Interviewer: The target is a bacterial DUF4926 domain-containing protein: MITELDRVVLTHDLAEYNLKVGDIGTVVLVHQEGLGYEVEFMTLTGQTITIISLFSSQIRAIGNREIAQARVLS

The starting antibody Fv, numbered sequentially along each chain, is: VH: EVQLVQSGAEVKKPGASVKVSCKASGYTFTGYWIHWVRQAPGQGLEWIGGILAKKDHKIYRRKFQGRVTMTADTSTSTVYMELSSLRSEDTAVYYCARRFLGYYAYWGQGTLVTVSS VL: DVQVTQSPSSLSASVGDRVTITCRSSQSADEESGLSALSWYLHKPGKAPQLLIYEASKRASGVPDRFSGSGSGTDFTLTISSLQPEDFATYYCMQDEGNIATFGQGTKVEIK

Modelled complex:
Amino acid sequence: MITELDRVVLTHDLAEYNLKVGDIGTVVLVHQEGLGYEVEFMTLTGQTITIISLFSSQIRAIGNREIAQARVLS
Amino acid sequence: EVQLVQSGAEVKKPGASVKVSCKASGYTFTGYWIHWVRQAPGQGLEWIGGILAKKDHKIYRRKFQGRVTMTADTSTSTVYMELSSLRSEDTAVYYCARRFLGYYAYWGQGTLVTVSS
Amino acid sequence: DVQVTQSPSSLSASVGDRVTITCRSSQSADEESGLSALSWYLHKPGKAPQLLIYEASKRASGVPDRFSGSGSGTDFTLTISSLQPEDFATYYCMQDEGNIATFGQGTKVEIK
């Protein structure tokens, strides 16, 4: 169950923000017991890129054996 | 019981600024985006931008970037939209609306802003 | 930028008529799950806009069942099965993309 402050992974591109499948965000708010989320995406230095409302189908929980990679936002 | 109540009509001269308020009640104020939409006479609805109070995070339509500022006061559950460098084409009814997952179910009553010399 | 175009721009109709308004977007409104970020609003002079349909086809609370929405991808339709006197208004579709709202130009439904 995804809850507030969980890290989540995009399952779809967000072209308006140059965000890609695999990018990691942090849950700011949970709507209607997991129907949707407000998710914050930040640079590794802590600058917020966006906070965006996403349906549950647009994100997933991080996996136990996943490791983060540094992608340059362009 | 969700209510959004806006401040009253304003008359302004070109070059001035206007600040419209939107007081929210009946829900957890910080839990939802508030967006602003306007309608100029004879025109359709036009999105201006929005704010999520919990993170003080704002987004603005490109054409308003640099002229619009949105702020939130969590102690009064109120959002403000300030539009500067007013021109006659900014004459419109301005609405606040609560956004939920891509739609607006709750709207303020509207605030008429008139810009005339 | 997303562009949203409604058709027709206006129409005249009588009480009891079936009315169809179309909305076309330059970008798909669909989510992977099959949901569409497309909503319909009714707007009368002096009143706030009223949500009719969200997620392309779901009626908002309190909206009569004569209002229905359909469509997917870039093409969407609002249907009023039997027009009532209170339905003479301007109708807007709106596509939400990445928290950016784009309204169609509106369709004015006038009494014949």

Designer: All structures and binding effects here are computed, with none measured.

Interviewer: What does VH G31D do in the first round?

Designer: It is predicted to bind better and becomes the parent, the design that further mutations build on. Glycine and aspartate both only graze target L29 and H31, so the local contacts don't explain the gain. Elsewhere, VL I100 meets target E16, while VL D1 approaches that same negative charge.

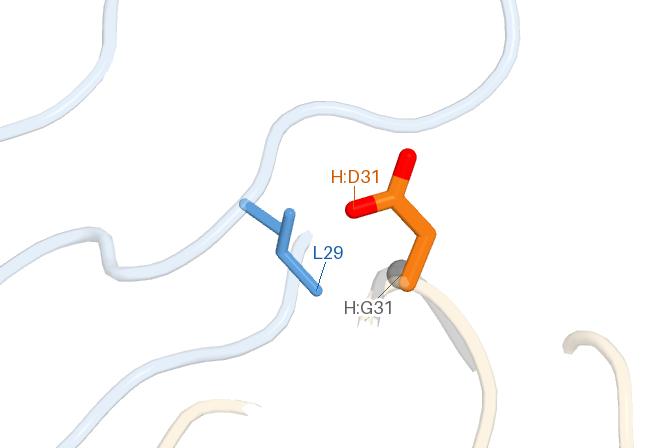
VH G31D near target L29, with the old side chain gray, the new one orange and the target blue. The close-ups each come from a single predicted structure, whose polar contacts are dashed; the text goes by what most predictions agree on, which may be fewer bonds.

Interviewer: How about VH L101I?

Designer: Predicted binding is essentially unchanged, so leucine stays. Leucine rests against target L35, G36 and F55, while isoleucine trades L35 for H31, S53 and L54. This patch seems to accept either hydrophobic shape.

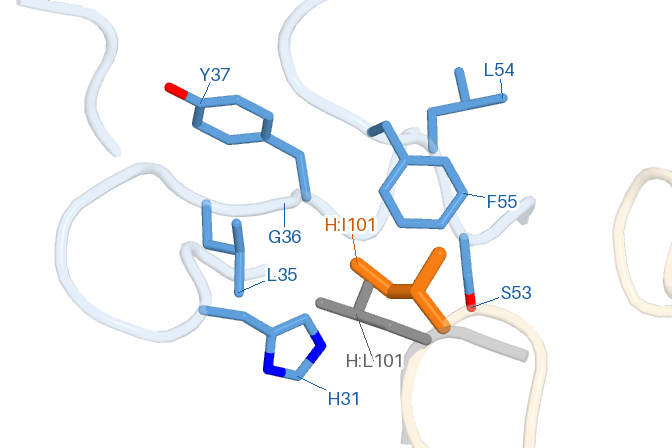
VH L101I among target H31, L35, G36, S53, L54 and F55.

Interviewer: And VL N99R?

Designer: It is predicted to bind worse. Asparagine hydrogen-bonds to the backbone of target I51 and S53 and lies against I52. Arginine instead reaches target Y17 and T50, probably because it is too long to fit the same spot on the strand.

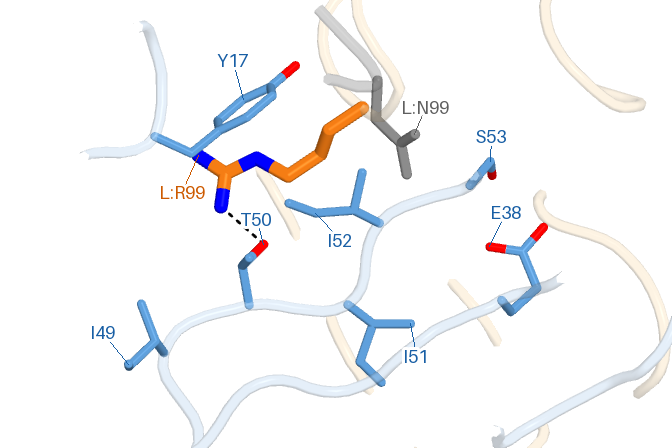
VL N99R with target Y17 and I49 through S53.

Interviewer: What happens with VH L52D?

Designer: It is predicted to be severely damaging. Leucine lightly brushes target L29 and I51, but with aspartate the antibody cannot be placed reliably. Burying a charge beside those hydrophobic residues may be costly.

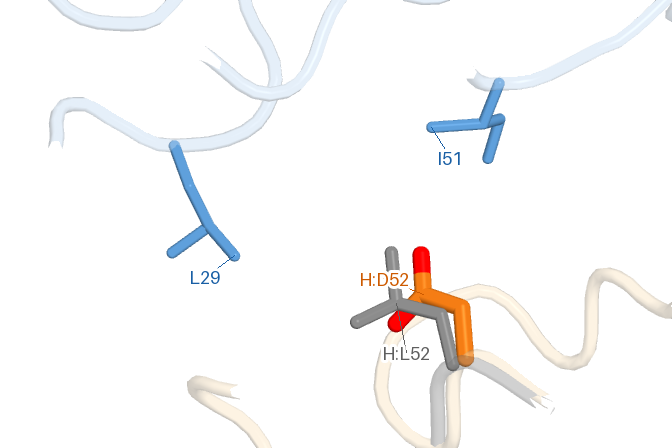
VH L52D, overlaid on the parent's pose, near target L29 and I51.

Interviewer: What about VL N99P?

Designer: Predicted binding is greatly reduced. Proline touches target Y17 but gives up the bonds to the I51 and S53 backbone, and VH W33 loses contact with target I51. Proline's ring offers no hydrogen-bonding groups, which likely contributes.

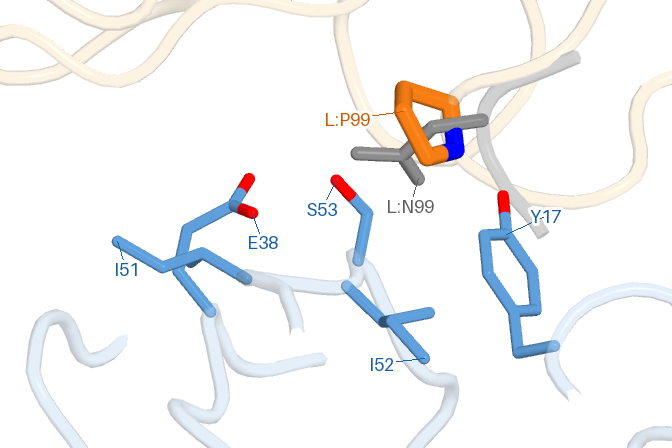
VL N99P beside target Y17, I51, I52 and S53.

Interviewer: How does VH F100H fare?

Designer: It is less likely to bind, by the model. Histidine keeps phenylalanine's contacts with target H31 and Q32 and adds a hydrogen bond to Q32. However, VL N99 loses its hold on target I51 through S53, which may outweigh the addition.

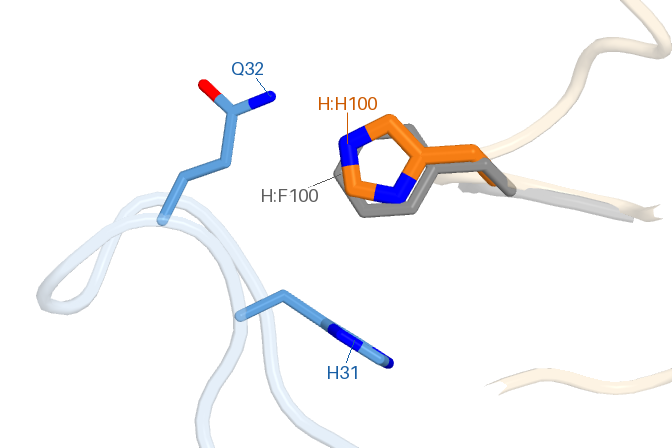
VH F100H next to target H31 and Q32.

Interviewer: What does VL G98L do?

Designer: It is predicted to diminish binding. The backbone hydrogen bond to target Y17 survives, and leucine adds packing against L14, Y17 and I52. The contacts don't explain the loss, though a bulky side chain might strain the loop.

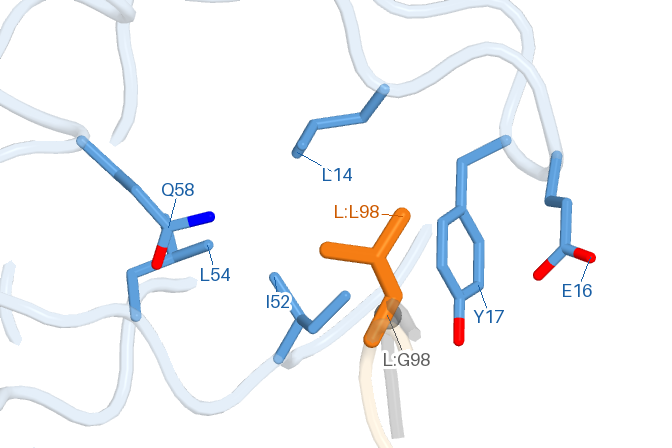
VL G98L with target L14, Y17 and I52.

Interviewer: And VH W33S?

Designer: It is predicted to bind far worse. Tryptophan hydrogen-bonds to target E38 and covers I51, whereas serine, presumably too short, makes no lasting contact. VL N99 also loses contacts with target I52 and S53.

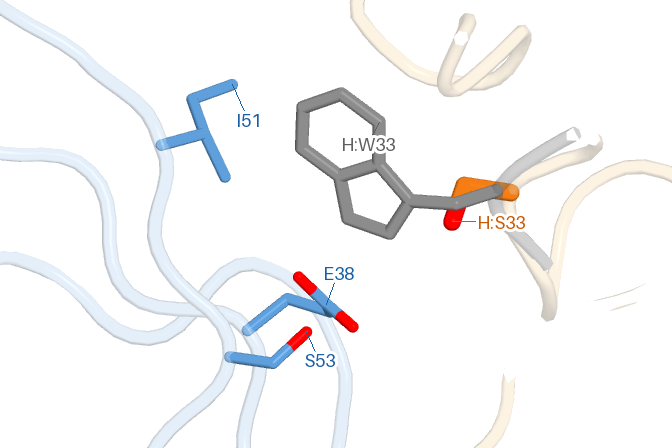
VH W33S near target E38, I51 and S53.

Interviewer: What comes of VL N99F?

Designer: It is much less likely to bind, by the model. No dependable bound arrangement emerges, so new contacts can't be assigned. Phenylalanine's ring cannot reproduce asparagine's bonds to the target backbone, a plausible cause.

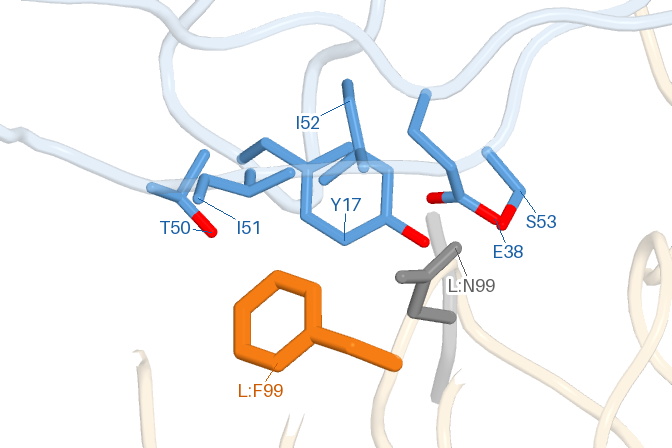
VL N99F with target Y17, E38 and T50 through S53.

Interviewer: How about VH L52F?

Designer: It is predicted to boost binding and joins VH G31D in the parent. Where leucine only skims target L29 and I51, phenylalanine presses against both and against E38. The larger ring seems to fill spare room. VH W33 also gains a hydrogen bond to target S53, although VH K54 and K55 lose some packing.

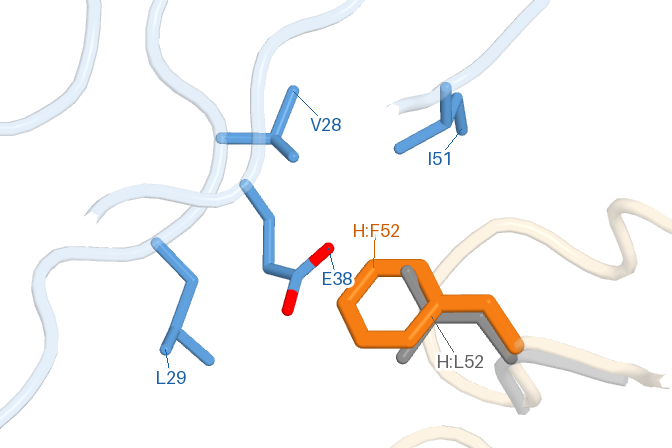
VH L52F among target V28, L29, E38 and I51.

Interviewer: What does VL G98L do on this parent?

Designer: Predicted binding is again reduced. As before, leucine keeps glycine's bond to target Y17 and adds contact with L14, Y17 and I52. Touching more of the target does not by itself make a better design.

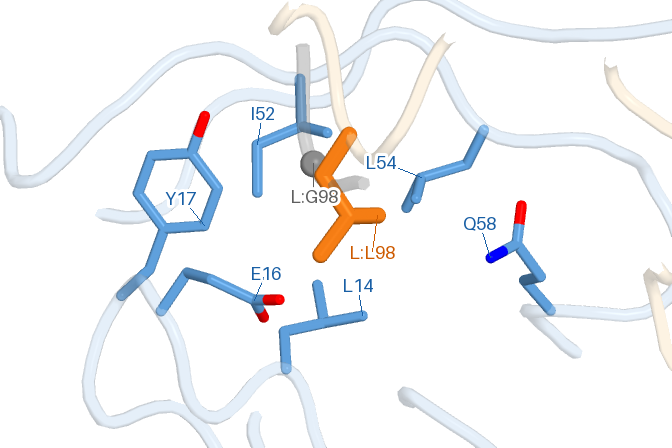
VL G98L beside target L14, Y17 and I52.

Interviewer: And VH K55F?

Designer: It is predicted to be tolerated, with no clear gain, so lysine stays. Phenylalanine gives up the salt bridge to target E40, keeps contact with I51 and adds V28, while VH K54 loses its bond to the target V28 backbone. The new packing may roughly offset the polar losses.

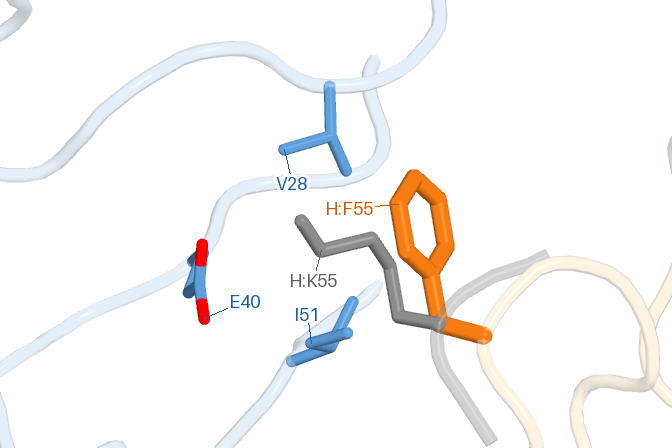
VH K55F near target V28, E40 and I51.

Interviewer: What happens with VH D31I + VL N99Y?

Designer: The pair is predicted to be highly damaging. In the parent, VH D31 touches target L29 and VL N99 bonds to the I51 and S53 backbone, but the variant has no trustworthy placement. Earlier rounds cast suspicion on losing the asparagine, though neither mutation is tested alone.

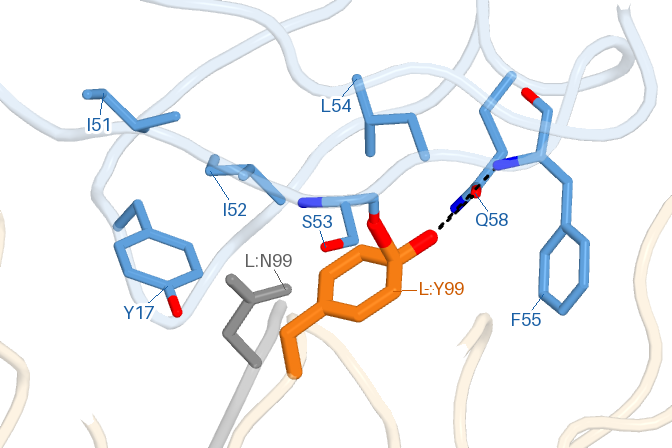
VL N99Y with target Y17 and I51 through F55.

Interviewer: How does VL N99L fare?

Designer: It is predicted to bind worse. Leucine leaves target I51 through S53 for Y17, and neighboring loop contacts rearrange. Since leucine is close to asparagine in size, the polar amide is probably what matters.

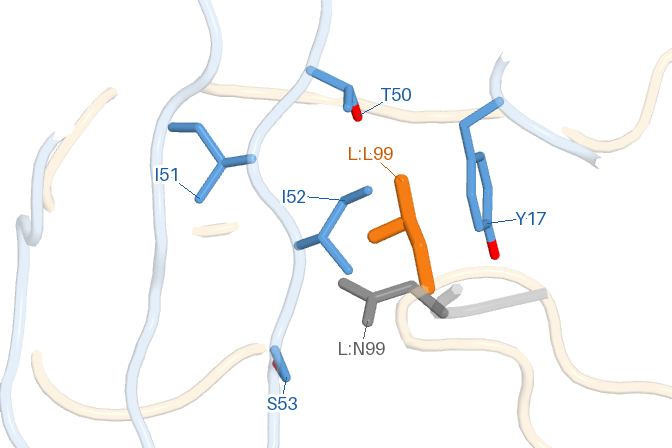
VL N99L near target Y17 and T50 through S53.

Interviewer: What about VH W33Y?

Designer: It is predicted to diminish binding. Tryptophan hydrogen-bonds to target E38 and S53 and lies against I51, whereas tyrosine leans on E38 and bonds to the I51 backbone. The loss is milder than with serine, suggesting that another aromatic ring does part of the job.

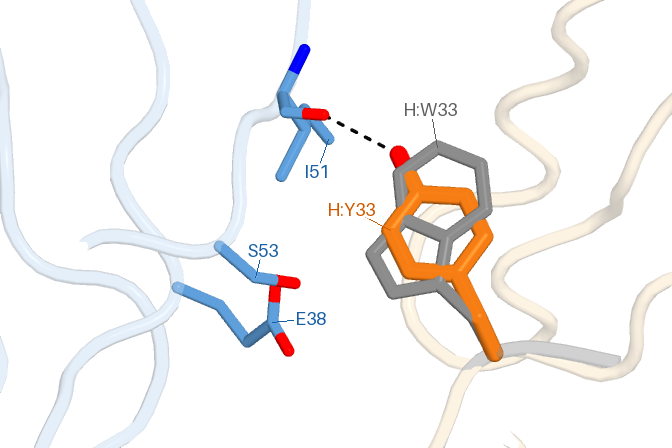
VH W33Y beside target E38, I51 and S53.

Interviewer: And VH R99Y + VL G98A?

Designer: Predicted binding is greatly improved, and both mutations enter the parent. Tyrosine replaces arginine's hydrogen bond to target S53 with packing, while alanine keeps the backbone bond to target Y17 and now nestles against it. VH L101 and VL N99 also close in on target S53, and VL I100 on target Y17, though VL L35 parts from target F55. A snugger fit may be the reason, but neither mutation can be credited alone.

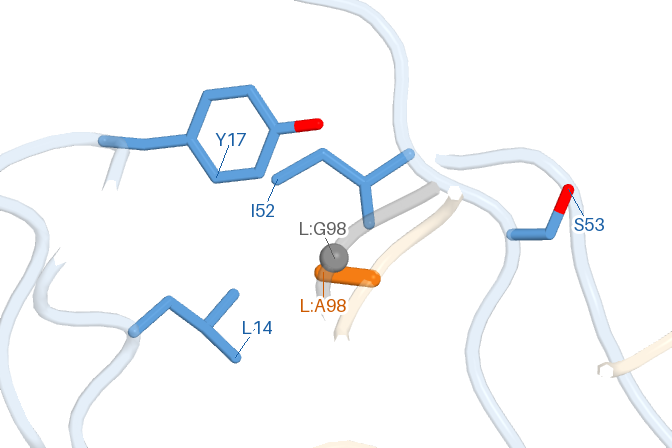
VL G98A with target L14, Y17, I52 and S53.

Interviewer: What does VH F100T do?

Designer: It is predicted to bind worse, so phenylalanine stays. The ring spans target H31, Q32 and L35, while threonine hardly reaches Q32. Together with the histidine result, this suggests a need for both size and hydrophobicity.

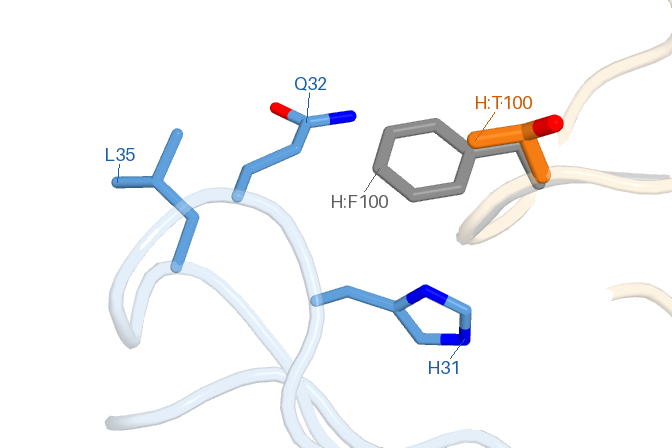
VH F100T near target H31, Q32 and L35.

Interviewer: Which design comes out best overall?

Designer: The one carrying VH G31D + VH L52F + VH R99Y + VL G98A, which is predicted to bind far better than the start and has a confidently modelled interface. Its sequence is: VH: EVQLVQSGAEVKKPGASVKVSCKASGYTFTDYWIHWVRQAPGQGLEWIGGIFAKKDHKIYRRKFQGRVTMTADTSTSTVYMELSSLRSEDTAVYYCARYFLGYYAYWGQGTLVTVSS VL: DVQVTQSPSSLSASVGDRVTITCRSSQSADEESGLSALSWYLHKPGKAPQLLIYEASKRASGVPDRFSGSGSGTDFTLTISSLQPEDFATYYCMQDEANIATFGQGTKVEIK

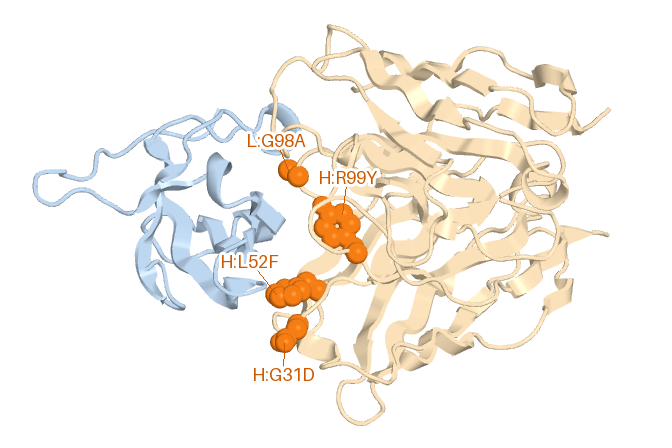
The whole final complex, with the target pale blue, the binder pale orange and side chains that differ from the start as orange spheres.

Interviewer: What does this target want from a binder?

Designer: The predictions favor specific hydrogen bonds along the target strand from T50 to S53, surrounded by close packing. Asparagine at VL 99 bonds to that strand's backbone and outperforms every replacement tried. Tryptophan at VH 33 links target E38, I51 and S53.

Around them, the predictions favor phenylalanine at VH 52, against target E38 and I51, and at VH 100, against target H31, Q32 and L35. Tyrosine at VH 99 and alanine at VL 98 are favored as a pair, and aspartate is preferred to glycine at VH 31. There is latitude at VH 101, for leucine or isoleucine, and at VH 55, for lysine or phenylalanine.

The predictions argue against replacing VL N99, putting aspartate at VH 52, shrinking VH W33 or VH F100, and placing a side chain as bulky as leucine at VL 98.